The surface this nanobody covers on its target, a DUF503 domain-containing protein from a Bacillota bacterium, is a helix and a neighbouring β-strand. The strand offers backbone hydrogen bonds, and both elements carry nonpolar side chains alongside polar and charged ones. All structures and outcomes here are computed, with each effect read from a score of the predicted interface and none confirmed by experiment.

Target sequence: MIVGVLTMELFFAGACSLKEKRRMVKPLVERLRRRFNVSVAEVAGLDAWQRSTLAVALVGAQQGRVAETLAGILRFVEGQGLGEVTASRVDLY

Starting nanobody: QVQLVESVGGLVQPGDSLRLSCAASGPTFRIYTIAWFRQVPGKEREFVSHINKDGSTNYADSVEGRFTISRDSAKRTVYLQMNTLAPEDTAAYYCAASRTPIGGGDYEAFFDSWGQGTLVTVSS

Computed backbone of the complex, before any changes:
Amino acid sequence: MIVGVLTMELFFAGACSLKEKRRMVKPLVERLRRRFNVSVAEVAGLDAWQRSTLAVALVGAQQGRVAETLAGILRFVEGQGLGEVTASRVDLY
Amino acid sequence: QVQLVESVGGLVQPGDSLRLSCAASGPTFRIYTIAWFRQVPGKEREFVSHINKDGSTNYADSVEGRFTISRDSAKRTVYLQMNTLAPEDTAAYYCAASRTPIGGGDYEAFFDSWGQGTLVTVSS
């Protein structure tokens, strides 16, 4: 059993308020939950106007398959255009 | 976009040494890890070695003690010193770069820049 966690730091250049940032974060989180069989949460930057930290977690049988799925999730987030991914890390347990 | 260029490989005898280099260009400040992978035709690509931005390294069990990875930051170049080469080391060698730190292993899915590959042949 492998648990994989992808942590992403996001920057929202166009957000001028916390409300504007949340309008970009909320659909991103909803799209992740809808598209992938994963757990996702904003884990930091909750009160920041232009920054957010999202964590995505999943379980699988094979390290390579878990890593492929998390890499695909990172590319999906980058493709949504709802913010810039400025940093990421992956941990497999 | 990061670009990676491997040195020319070669044909060597068993027991010989060979050094490969990987020169990086473009926004190299985004690189966290440079790794070497290798592939025997018809087989899956396998991890060989990596070096991280902080200087830490890792090796596949099959090459540990024989291969050494190192970095010259001034030249933006990573080296793979391959000693005591055997026919089993015959493969295409690729360097790759990742901007994402990875805990728990080196998975090619997270390497987003790849060299063209260079052939190393160890005669039998």

Numbering is sequential along each chain, not by an antibody scheme. Residues 99 to 110 below belong to the binder's CDR3 loop, and all lower numbers to the target. Initially, Arg99 forms a salt bridge with Glu78, while Thr100, Pro101 and Gly103 follow the strand, and Tyr107, Ala109 and Phe110 meet the helix. Each mutant is compared with the parent, the best design so far.

What does Thr100Ile + Gly104Asp do to the starting design? It makes a poorer predicted binder. In the parent, Thr100 hydrogen-bonds to the target's Ser88 and rests against Ser88 and Arg89, while Gly104 grazes Gln63 and Leu92. Isoleucine removes the hydroxyl, and aspartate adds charge and restricts the backbone. The mutant cannot be placed reliably, and neither swap can be singled out.

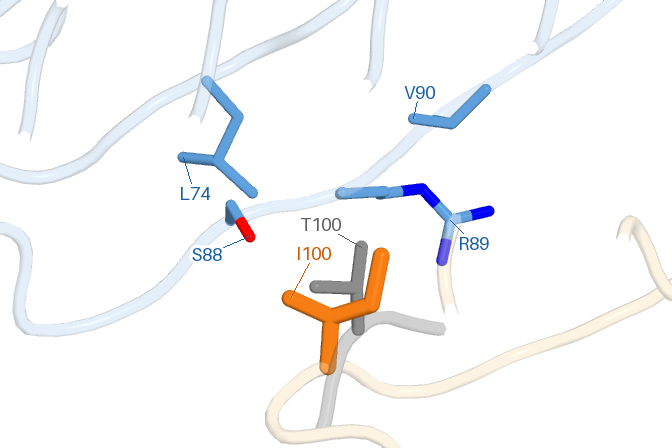
Thr100Ile, with the old side chain gray, the new one orange, and target Leu74, Ser88, Arg89 and Val90 blue. The close-ups each come from a single predicted structure, whose polar contacts are dashed; the discussion ignores those that don't recur across predictions.

How does Thr100Gln + Ile102Phe fare? It is inferior by the score. Glutamine is polar but longer than the threonine that reaches Ser88, and phenylalanine puts a ring where Ile102 only brushes the target's Val90. Either might fit badly along the strand, but the modelled arrangement is too uncertain to tell.

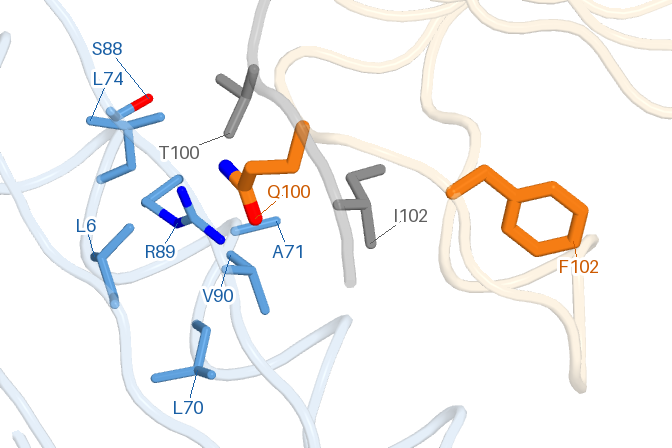
Thr100Gln + Ile102Phe, with target residues including Leu74, Ser88 and Val90.

What comes of Tyr107Phe + Phe110Ile? Predicted binding is poorer, with no dependable placement on the target. Tyr107 loses the hydroxyl it can use to bond with Gln63. Phe110, which lies against Ala67, Leu70, Ala71 and Val90, becomes smaller and branched, and may fill that nonpolar patch less well. Either loss could be responsible.

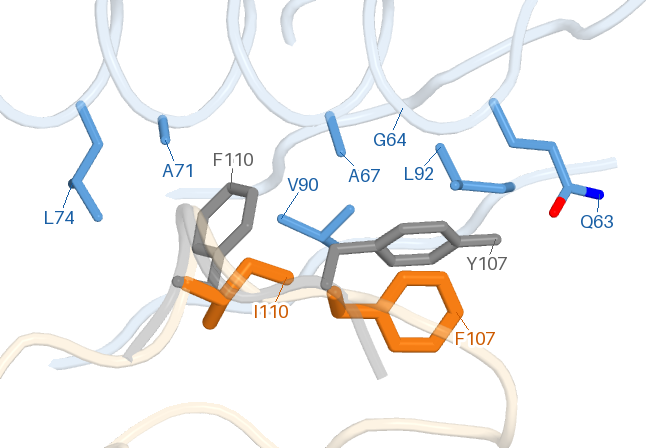
Tyr107Phe + Phe110Ile laid onto the parent's pose, near target Gln63, Ala67, Ala71 and Val90.

And Tyr107Asn alone? By the score, it is inferior. Besides its hydrogen bond, the parent's tyrosine leans on the target's Gln63, Ala67 and Leu92. Asparagine can hydrogen-bond but covers much less surface, so this parent may depend on the ring's packing. The mutant's own contacts remain unresolved.

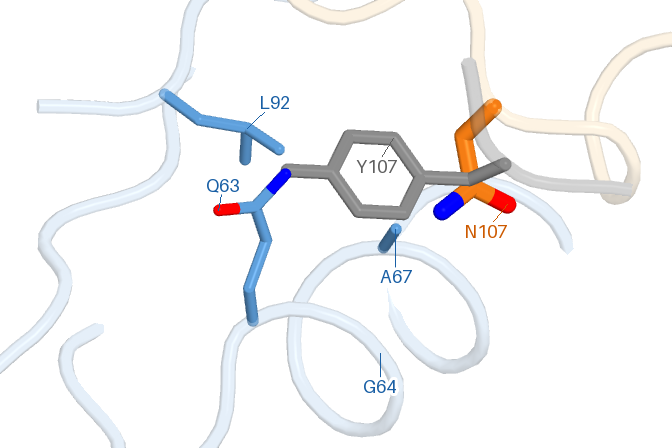
Tyr107Asn beside target Gln63, Gly64, Ala67 and Leu92.

What is the effect of Thr100Glu + Ile102Glu? This mutant is a poorer predicted binder. One carboxylate replaces the threonine bonded to Ser88, and another replaces a nonpolar side chain near Val90. Stripping water from these charges may cost more than the target's nearby Arg89 can repay, though there is no trustworthy pose to check this against.

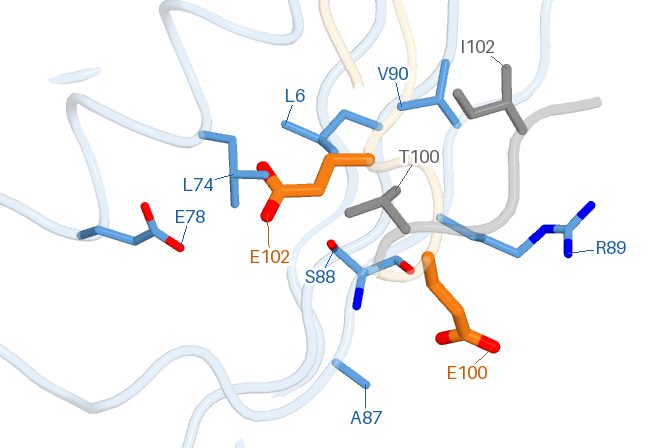
Thr100Glu + Ile102Glu laid onto the parent's pose, near target Leu74, Glu78, Ser88, Arg89 and Val90.

Where does Gly103Arg + Phe110Ile stand? It is inferior by the score, and its position on the target is uncertain. The parent's Gly103 makes backbone hydrogen bonds with Val90 and Leu92, a close approach that arginine could hinder. Phe110Ile has now appeared in two poorer mutants, which casts suspicion on it without isolating it.

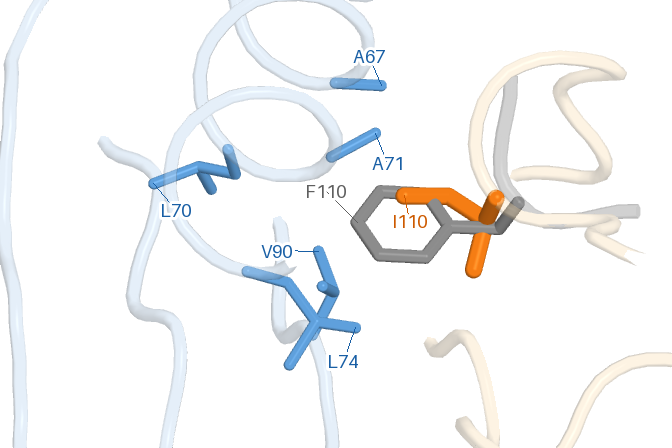
Phe110Ile among target Ala67, Leu70, Ala71, Leu74 and Val90.

What happens with Pro101Tyr? The mutant is a far better predicted binder and becomes the parent. Pro101 touches the target's Arg89 and makes a backbone hydrogen bond with Val90. Tyr101 keeps both and adds a backbone bond with Ser88, while Phe110 gains contact with Leu6 and Leu74. Proline has no amide hydrogen to donate, so replacing it plausibly lets the loop pair more fully with the target strand.

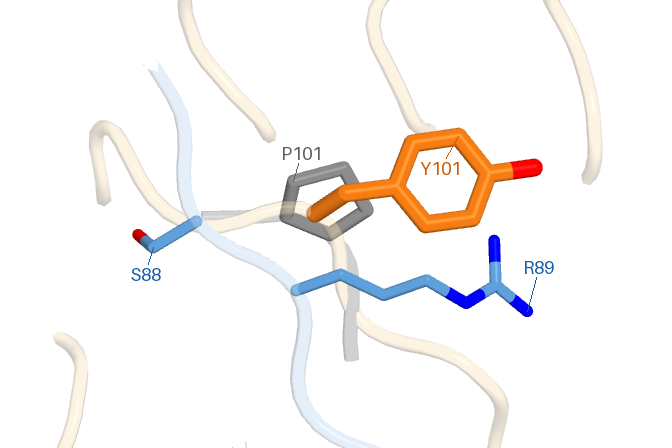
Pro101Tyr beside target Ser88 and Arg89.

How does Thr100Ala compare with this parent? It is inferior by the score. Thr100 hydrogen-bonds to Ser88 and sits against Ser88, Arg89 and Val90, whereas alanine hardly reaches Ser88. The position seems to need more than a methyl group, although the bond and the packing vanish together and cannot be weighed separately.

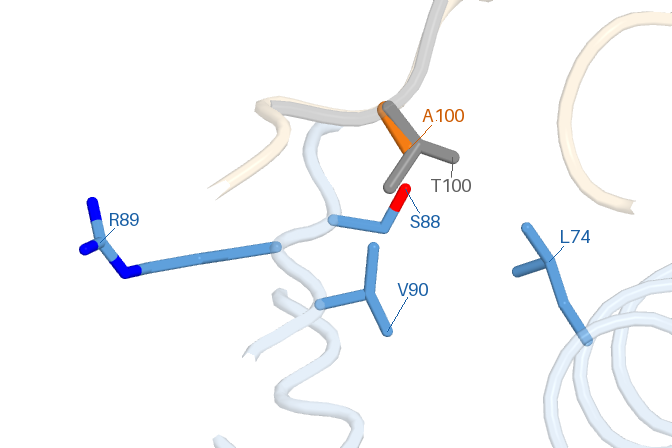
Thr100Ala with target Leu74, Ser88, Arg89 and Val90.

What follows from Thr100Arg + Tyr101Arg? Predicted binding is far poorer. The binder shifts, with Arg100 forming a salt bridge to Glu78 and touching Leu74 and Val85. The backbone at 101 now pairs with Thr86 and Ser88 instead of Ser88 and Val90, Gly103 pairs with Ser88, and Gly105 with Val90. Asp106 and Tyr107 lose their hydrogen bonds to Gln63 and Leu92, respectively. The loop has slid about two residues along the strand, and the new contacts apparently do not make up for the old alignment.

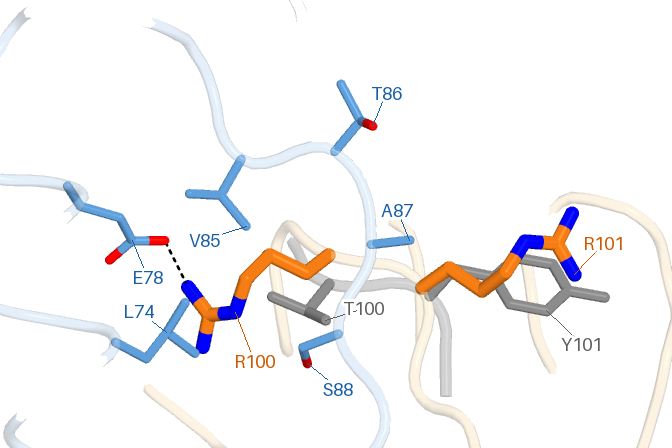
Thr100Arg + Tyr101Arg, with the parent laid onto the mutant's pose, near target Leu74, Glu78, Thr86 and Ser88.

What does Asp106Phe + Phe110Tyr bring? By the score it is far inferior, and no reliable pose emerges. In the parent, Asp106 has a backbone-mediated hydrogen bond to Gln63, and Phe110 nestles among the target's Leu6, Ala67, Leu70, Ala71, Leu74 and Val90. Burying a tyrosine hydroxyl in such nonpolar surroundings is probably costly, but the new ring at 106 could also disturb the loop.

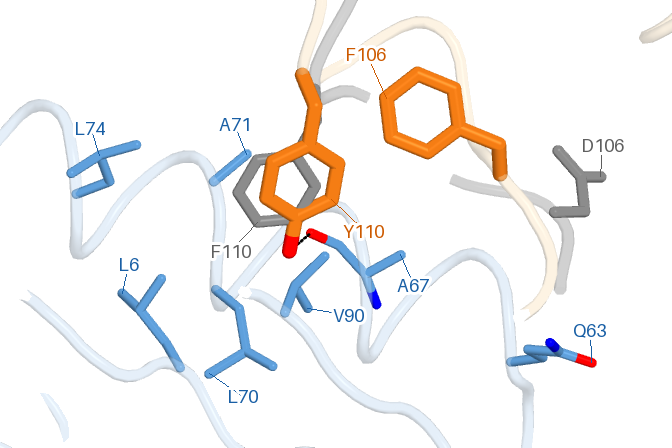
Asp106Phe + Phe110Tyr, with target residues including Leu6, Gln63, Leu70 and Leu74.

How does Gly105Asn turn out? It gives a poorer predicted binder. Glycine skims Gln63, and asparagine adds only a glancing contact with Leu92. The larger changes are nearby: Tyr107 gains Ala67 but loses Val90 and its bond to the Leu92 backbone, and Phe110 loses Leu6. Glycine may allow a loop shape that positions these neighbours.

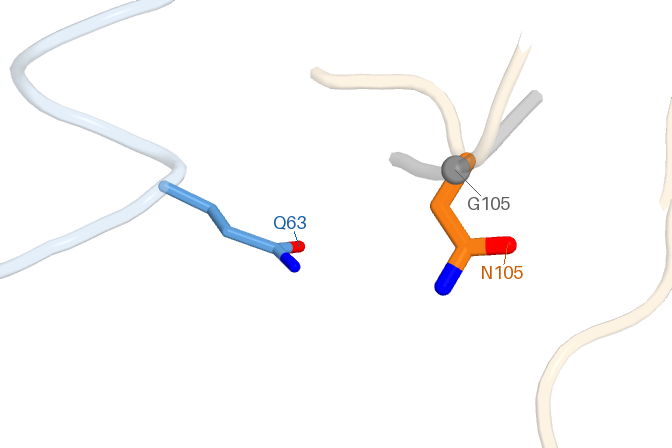
Gly105Asn near target Gln63.

What about Tyr101Arg by itself? The score rates it inferior. The backbone bonds with Ser88 and Val90 survive, as does contact with the target's Arg89, but two positive charges now sit close together. Repulsion is a likely cause, whereas a tyrosine ring can lie comfortably against arginine.

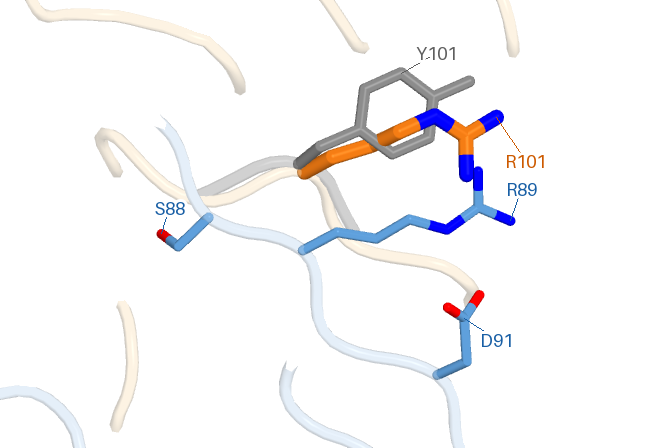
Tyr101Arg beside target Ser88, Arg89 and Asp91.

How does the design respond to Tyr107Arg? It becomes a poorer predicted binder. Arginine still lies against Val90 and Leu92 but lacks the tyrosine's hydrogen bond to the Leu92 backbone. That loss, or the arrival of a charge beside two nonpolar target residues, could account for the result.

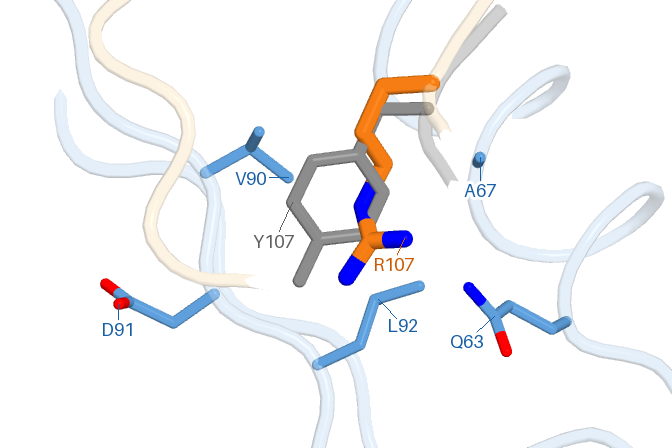
Tyr107Arg with target Gln63, Ala67, Val90, Asp91 and Leu92.

What results from Thr100Ile + Gly104Arg? It is superior by the score, and both swaps carry forward. Ile100 gives up the Ser88 hydrogen bond but keeps Arg89 and Val90 and reaches Leu74, a suitable partner for a nonpolar side chain. Where Gly104 has no consistent contact, Arg104 makes hydrogen bonds involving backbone atoms with Asp91 and Leu92, and rests on Tyr93. Tyr107 trades Val90 and its Leu92 bond for a bond to Gln63 and contact with Gly64 and Ala67, while Asp106 lets go of Gln63.

The extended grip on the strand may explain the gain, though neither swap is isolated. Thr100Ile also appears in the poorer first mutant, alongside Pro101 and Asp104, so its company evidently matters.

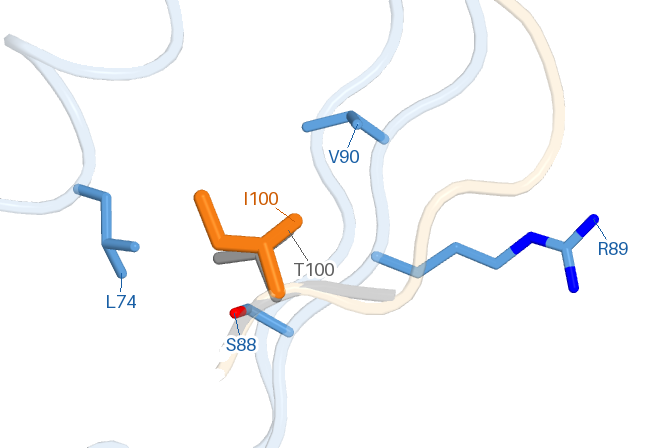
Thr100Ile with target Leu74, Ser88, Arg89 and Val90.

Where does Asp106Ser + Tyr107Asn land? This is a better predicted binder, and it takes over as parent. Asp106 has no lasting contact, and Ser106 only grazes Gln63 and Leu92. Asn107 retains the Gln63 hydrogen bond and the Ala67 contact while shedding the ring's other packing, and Ile102 settles against Val90. These contacts do not clearly explain the gain. Since Tyr107Asn alone is inferior in the starting design, either the altered loop or the accompanying serine seems to make the difference.

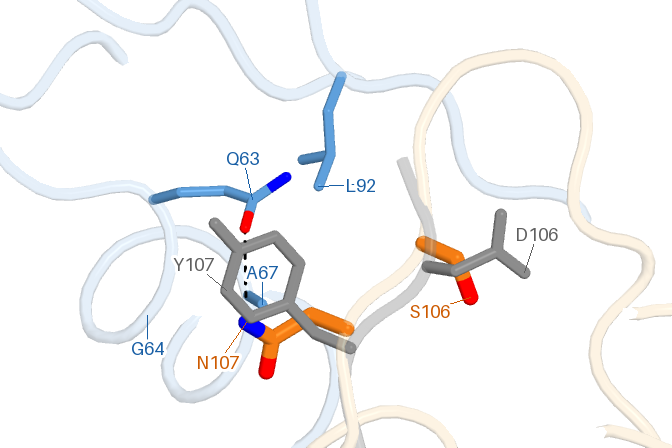
Asp106Ser + Tyr107Asn beside target Gln63, Gly64, Ala67 and Leu92.

What does Arg99Asn + Arg104Gln do? The score is about level, and the parent stays. Asn99 loses the salt bridge, making only faint contact with Glu78 and Ser88. Gln104 drops one hydrogen bond to Leu92 but preserves the backbone bonds with Asp91 and Leu92 and the contact with Tyr93. Unless the swaps offset each other, neither positive charge appears essential.

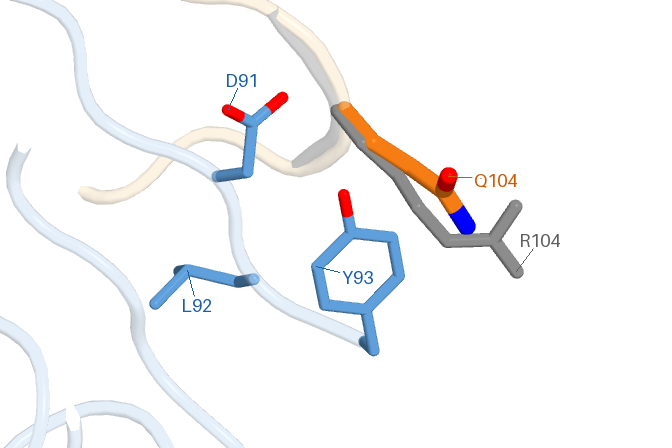
Arg104Gln beside target Asp91, Leu92 and Tyr93.

How does Tyr101Ile + Arg104Gly compare? It is inferior by the score. Ile101 maintains the backbone pairing with Ser88 and Val90 and still touches Arg89. Gly104 loses the bonds to Asp91 and Leu92 and the packing against Tyr93, although Gly103 picks up a backbone bond with Leu92. The contacts point toward position 104, but losing the ring at 101 may contribute.

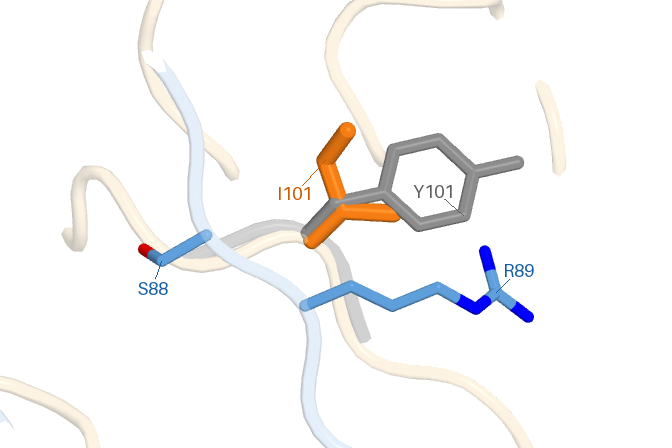
Tyr101Ile beside target Ser88 and Arg89.

The best design overall carries Thr100Ile + Pro101Tyr + Gly104Arg + Asp106Ser + Tyr107Asn. It is a far better predicted binder than the start, and its interface is modelled with confidence.

Final sequence: QVQLVESVGGLVQPGDSLRLSCAASGPTFRIYTIAWFRQVPGKEREFVSHINKDGSTNYADSVEGRFTISRDSAKRTVYLQMNTLAPEDTAAYYCAASRIYIGRGSNEAFFDSWGQGTLVTVSS

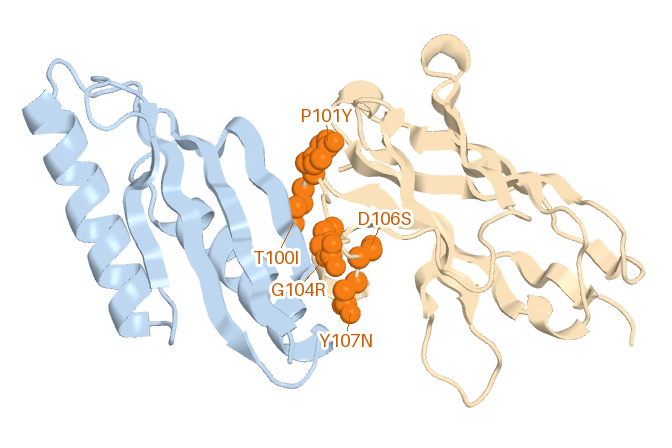
The whole final complex, with the target pale blue, the binder pale orange, and side chains that differ from the start as orange spheres.

Against this target, the predictions favor a CDR3 whose backbone pairs with the strand from Ser88 to Leu92, through binder positions 101, 103 and 104. Position 101 does best with a free backbone amide and a side chain compatible with Arg89, and tyrosine there is the only gain traced to a single swap. Glycine remains at 103 and 105, and a long side chain at 104, arginine or apparently glutamine, reaches Tyr93.

They also favor nonpolar packing beside that strand: isoleucine at 100 against Leu74 and Val90, isoleucine at 102 against Val90, and phenylalanine at 110 bridging helix and strand. Position 107 suits a neutral hydrogen-bonding partner for Gln63, tyrosine or asparagine depending on the rest of the loop, while the salt bridge from Arg99 may be dispensable.

Single swaps argue against proline or arginine at 101, alanine at 100, asparagine at 105 and arginine at 107. Charges at 100 or 102, glycine at 104, and replacements for Gly103 or Phe110 also look unfavorable in the predictions, although that evidence comes only from paired swaps.